Client: The target is a bacterial plasmid maintenance antidote protein of the XRE family. Its site spans helices and loops, mixing hydrophobic and acidic side chains.

Target sequence: MLMHTPPHPAEVIREDILPELGLSVTEAAKQLGVSRVTLSRLLNGKAGISADMAIRLHKWLGDDSPSPESWLHQQADYDLWQAMQKNIPEVTPAYTASPA

Starting nanobody: EVQLVESGGGLVQPGGSLRLSCAASGRIFLISEMAWYRQAPGKGRELVAGIKANGDTNYADSVKGRFTISRDNAKNTLYLQMNSLRPEDTAVYYCVARKLQILASPGIYVERVEYWGQGTLVTVSS

Modelled complex:
């Protein structure tokens, strides 16, 4: 199975939600109760979705929008994929079979 | 699911006025735009007026200056004030709502969904 690079979870907010609702970053940050800088960093991929932000996003978008767990899962998928593109250090298994 | 119910249609003389209403119910948050379309006998549906969530409006050239679209967000109701009505305004008028659905399977993505009312007939005749 081939996987595409998972998008940063805030991409849907920046590319779809804000433009369709006609909201600026400043207006959205006010509604979410965070600073403009905090939201801007998230939208530009400089920060991930925290548990606090996941709760705020769900409250902001309404009850039939993705749960806070859904936002966190997408963030985890993104983070894992990014980490897997790096040089992964050697790890010794917790069990070790003795050479014969 | 969004339900749209139009009202206010009827028979009116040329030069007269009508006010159409459209009550929205159901899962009505994240409606990005609402609009009125009309369909005259033997013709296709055409946009009459639209209003976006940010309040921006647009109008068909044939109704500019005569029709006013407005939205009461507290009541989830869309209005069309139609003044200086002409026989060519005779049509079934439809309320339309465009909604963002935000889904989380497999990842988070957006679908855009459109809902239509049943229509209300406006007849402009002597």

Consultant: The structures and binding outcomes here are all computed, with nothing measured. Numbering is sequential along each chain, without an antibody scheme.

Client: The binder's R27, in CDR1, only grazes target D64. What affinity change is expected for R27->N?

Consultant: None to speak of, so the starting design remains our baseline, the best so far. N27 hydrogen-bonds to D64, but binder K99 loses its salt bridge there, perhaps an even trade.

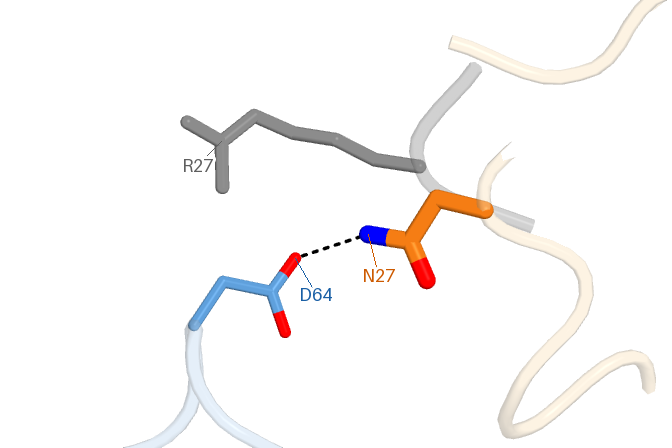
R27->N beside target D64, with the old side chain gray, the new one orange and target residues blue. Here and below, any dashes link polar atoms that lie close in one sampled model; the text follows the consensus of the predictions, so the two can differ.

Client: In CDR3, A104 rests on target P66. Does A104->G improve binding, or is it a liability?

Consultant: Neither; it is predicted to be neutral, and A104 stays. Glycine only brushes target P66 and S70, suggesting the methyl group contributes little.

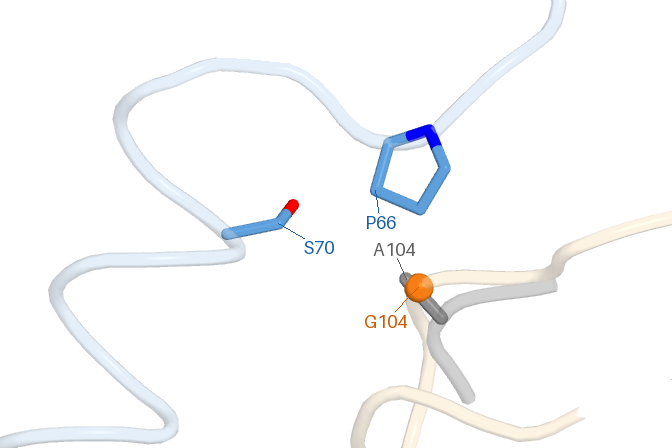
A104->G with target P66 and S70.

Client: R112 in CDR3 forms salt bridges with target D16 and E20. Can you tell me whether R112->H damages the interface?

Consultant: No, binding is expected to hold, and the baseline stands. Histidine makes no lasting contact and the binder shifts, so those bridges seem dispensable.

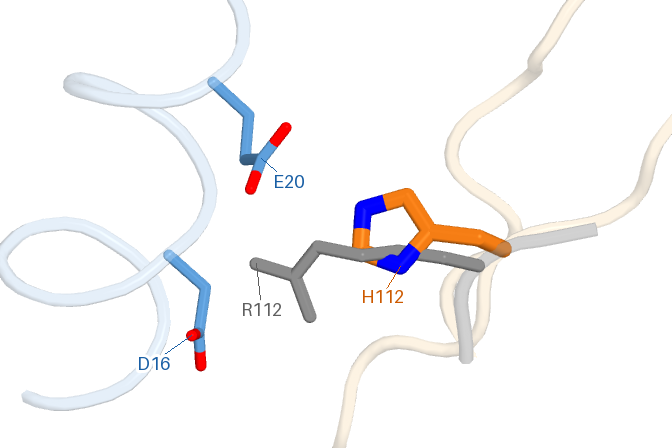
R112->H with target D16 and E20.

Client: I28 in CDR1 has no stable target contact. After I28->T, does the binder attach better?

Consultant: No, about as before in the model, so I28 stays. Threonine doesn't engage the target either, which probably explains it.

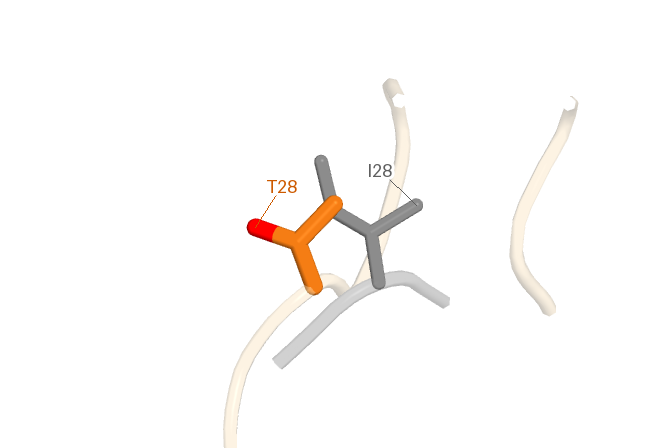
I28->T, with no target residue near enough to draw.

Client: I102 in CDR3 nestles against target I17, L61 and P66. Does I102->E weaken the interaction?

Consultant: Yes, the predicted interaction is far weaker, and I102 stays. The binder can no longer be placed reliably. The likely cause is the cost of burying a charge in a hydrophobic patch, within an already acidic site.

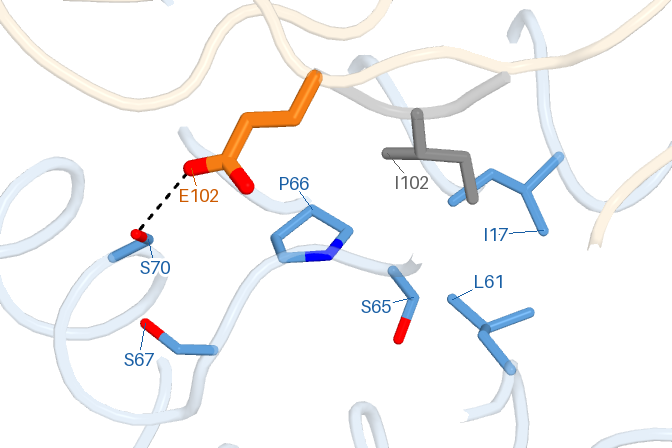
I102->E with target I17, L61, P66 and neighbouring serines.

Client: F29 in CDR1 lies against target G62. Does F29->N impair binding?

Consultant: No, it improves predicted binding and joins the baseline. N29 hydrogen-bonds to the target's L61 backbone and to D64, while binder A53 in CDR2 gains contact with target L21. A small amide probably suits this loop's polar groups better than an aromatic ring.

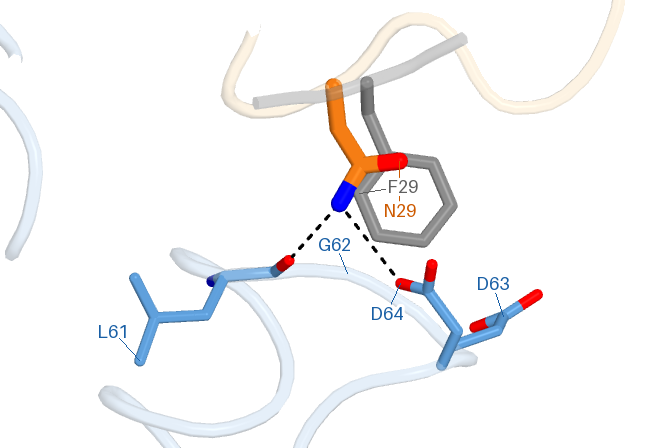
F29->N with target L61, G62, D63 and D64.

Client: On that baseline, binder R112 still pairs with target D16 and E20. What is the expected affinity change for R112->Y?

Consultant: Essentially none, so R112 stays. Tyrosine leans on E20, and binder A53 leaves target L21. New bonds may compensate: binder R27 bridges to target D63, while binder S32 and R98 form a hydrogen bond and a salt bridge, respectively, with E20.

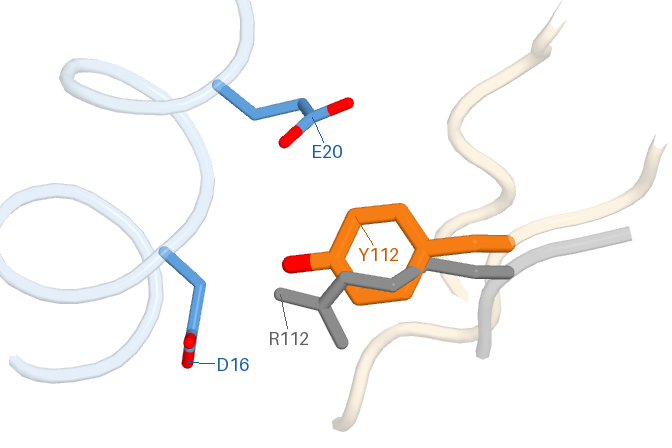
R112->Y with target D16 and E20.

Client: S32 in CDR1 sits against target E20. Is S32->F an improvement or a liability?

Consultant: Neither, by prediction, and S32 stays. The ring also rests on E20, while binder L30 and I108 lose their packing against target L21 and Q74, respectively. The extra bulk appears tolerated but unproductive.

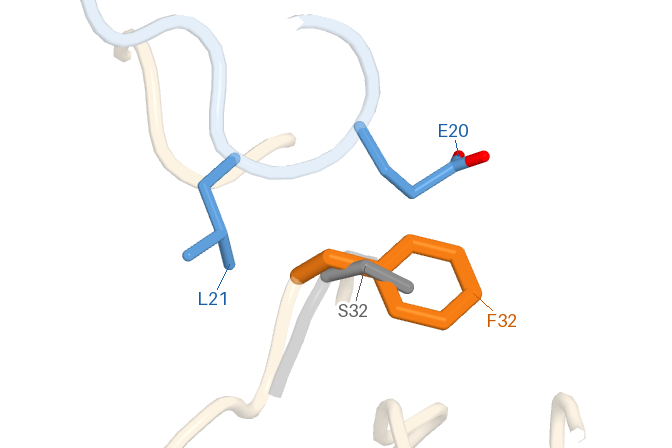
S32->F with target E20 and L21.

Client: Binder I28 still has no regular partner on the target. Would I28->R damage the interface?

Consultant: No, modelled binding holds, and the baseline is unchanged. Arginine finds no partner either. Binder R27 gains a bridge to target D63 and binder L30 loses target L21, but position 28 itself seems peripheral.

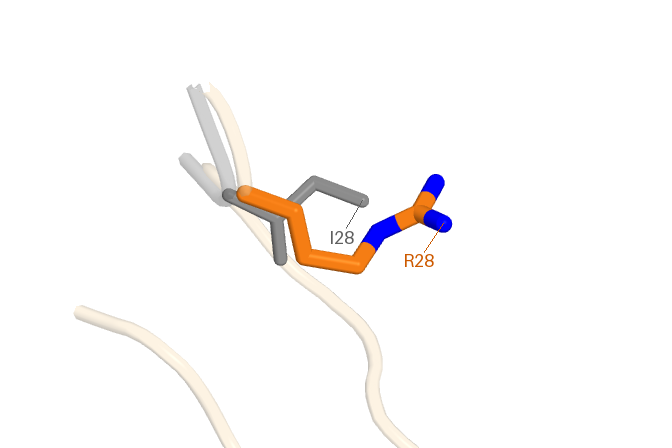
I28->R, with no target residue in drawing range.

Client: V110 in CDR3 touches target V12 and D16. Does the binder attach better after V110->F?

Consultant: No, it is predicted to attach less well, so V110 stays. Phenylalanine lies against target D16 and E20 and loses V12. The ring may be too large for valine's niche, ending up beside acidic groups instead.

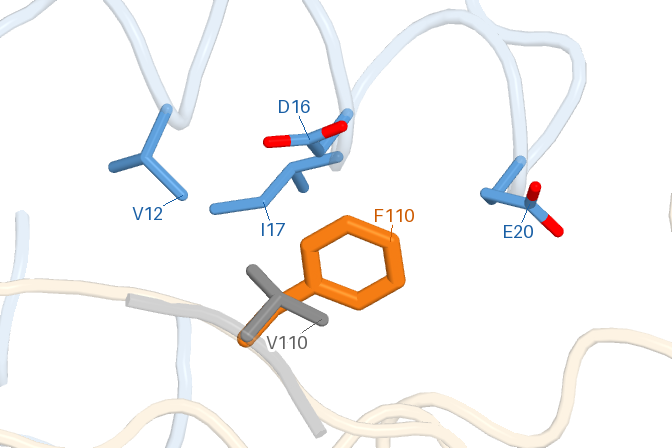
V110->F with target V12, D16, I17 and E20.

Client: R98 in CDR3 makes no persistent target contact. Does R98->K weaken the interaction?

Consultant: No, the computed interaction is essentially unaffected, and R98 stays. Lysine keeps the charge and likewise stays off the target, so presumably little changes.

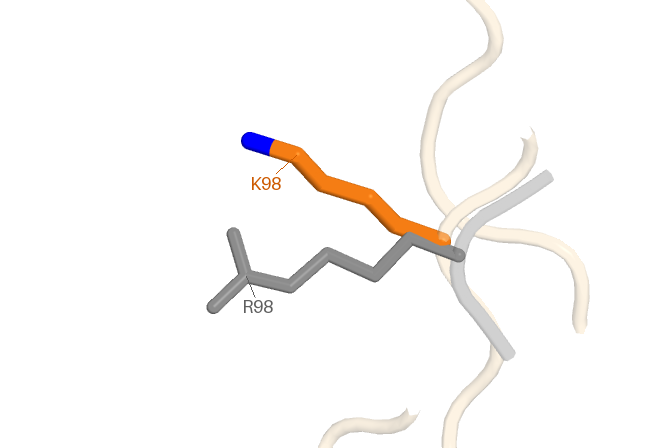
R98->K, with no target residue close enough to show.

Client: Its CDR3 neighbour K99 forms a salt bridge with target D64. Does K99->R impair binding?

Consultant: No, predicted binding improves, and R99 joins N29 in the baseline. The D64 bridge persists, and binder R27 gains one to target D63. Arginine's broad, flat charged group may fit this acidic loop better than lysine's amine.

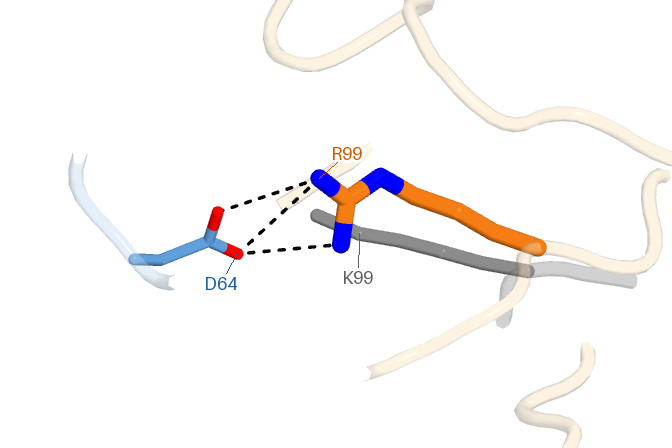
K99->R with target D64.

Client: Binder N29 now hydrogen-bonds to the backbone of target L61. With R99 present, what affinity change is expected for the reversal N29->F?

Consultant: A large predicted decrease, so N29 stays. Phenylalanine finds no stable contact, the binder shifts, and the bridges from binder R27 to target D63 and binder R112 to target D16 disappear. The amide probably helps position CDR1. The gap is wider than in the earlier round at this position, suggesting that context matters.

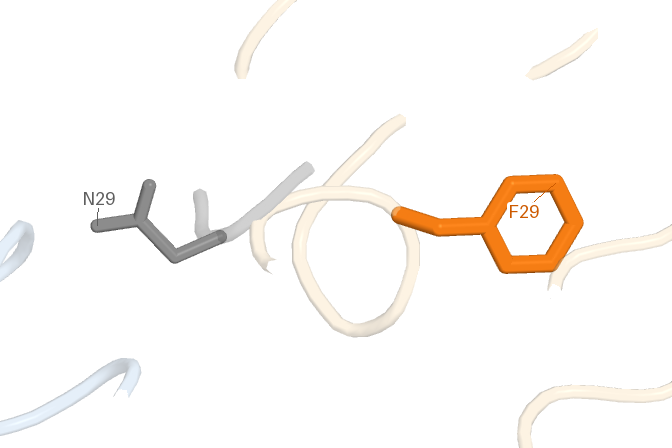
N29->F, with the old binder laid onto the new pose and no target residue near enough to draw.

Client: G107 in CDR3 just skims target Q74. Does G107->Y help binding or hurt it?

Consultant: It is predicted to help, and Y107 enters the baseline. Tyrosine packs against target P6, P7, Q74 and D77 and hydrogen-bonds to D77. Binder I102 gains target L61, while binder I108 trades packing against target Q74 for V12. The ring likely covers surface that glycine cannot reach, with prolines making good aromatic partners and the hydroxyl suiting an acid.

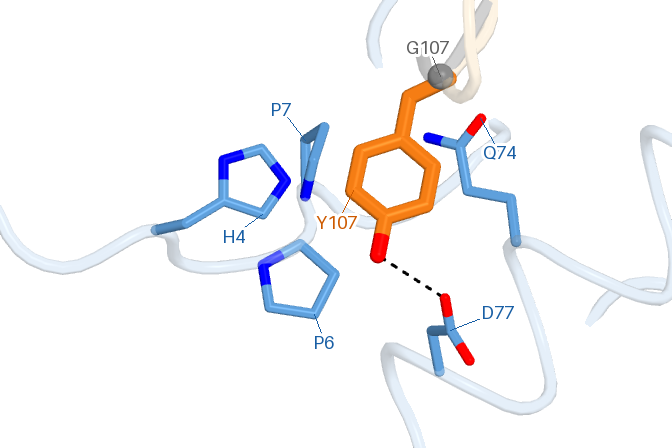
G107->Y with target H4, P6, P7, Q74 and D77.

Client: Binder S32 still rests on target E20. Can you say whether S32->I damages the interface?

Consultant: Yes, binding is expected to suffer, so S32 stays. Isoleucine only grazes target E20 and L21, binder A53 loses L21, and binder R112 loses its bridge to target D16. Since phenylalanine is tolerated on an earlier baseline, branching near the backbone is a likelier culprit than size.

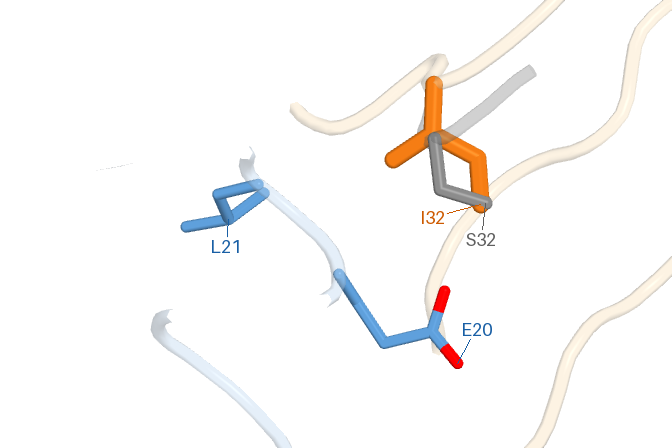
S32->I with target E20 and L21.

Client: Q101 in CDR3 has no sustained target contact. After Q101->N, does the binder attach better than before?

Consultant: No, less well in the model, and Q101 stays. Asparagine makes no lasting contact either. Binder R27 loses its bridge to target D63, but that bridge also appears in neutral rounds, so the contacts don't clearly explain this result.

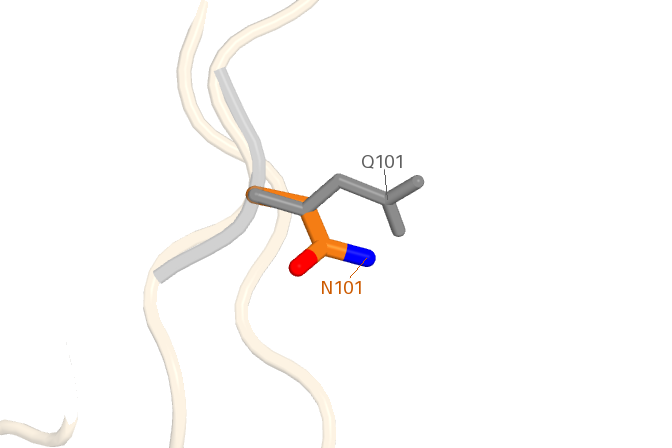
Q101->N, with no target residue near enough to show.

Client: Which design is best overall?

Consultant: The one carrying the substitutions F29->N/K99->R/G107->Y. It is predicted to bind far better than the start, and its interface is modelled with confidence.

Its sequence: EVQLVESGGGLVQPGGSLRLSCAASGRINLISEMAWYRQAPGKGRELVAGIKANGDTNYADSVKGRFTISRDNAKNTLYLQMNSLRPEDTAVYYCVARRLQILASPYIYVERVEYWGQGTLVTVSS

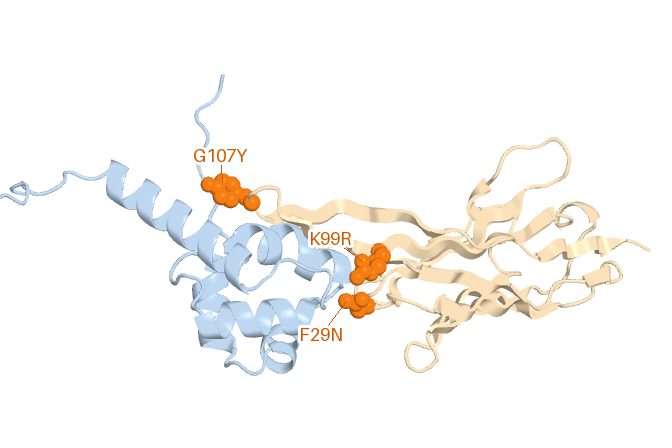
The final complex, with the target pale blue, the binder pale orange and the side chains from F29->N/K99->R/G107->Y as orange spheres.

Client: What does this target want from a binder?

Consultant: The predictions favor a hydrophobic CDR3 core with well-matched polar groups around it. Binder I102 should stay nonpolar against target I17, L61 and P66, and position 110 does better with a compact valine than with phenylalanine. Binder L100 covers target E20 and L21, and binder I108 covers target V12, P66 and W71 with a backbone hydrogen bond to Q74, though neither position is varied here.

Around that core, they favor asparagine at binder position 29 to hydrogen-bond with the target's L61 backbone, arginine at 99 to pair with target D64, and tyrosine at 107 to reach target P6, P7 and D77. Binder positions 27, 28, 98, 104 and 112 tolerate the substitutions tried, so a visible salt bridge need not be essential.

On the binder, the predictions argue most strongly against an acid at 102 or phenylalanine at 29. They also disfavor a bulky ring at 110, isoleucine at 32, and shortening Q101, even though it has no steady hold on the target.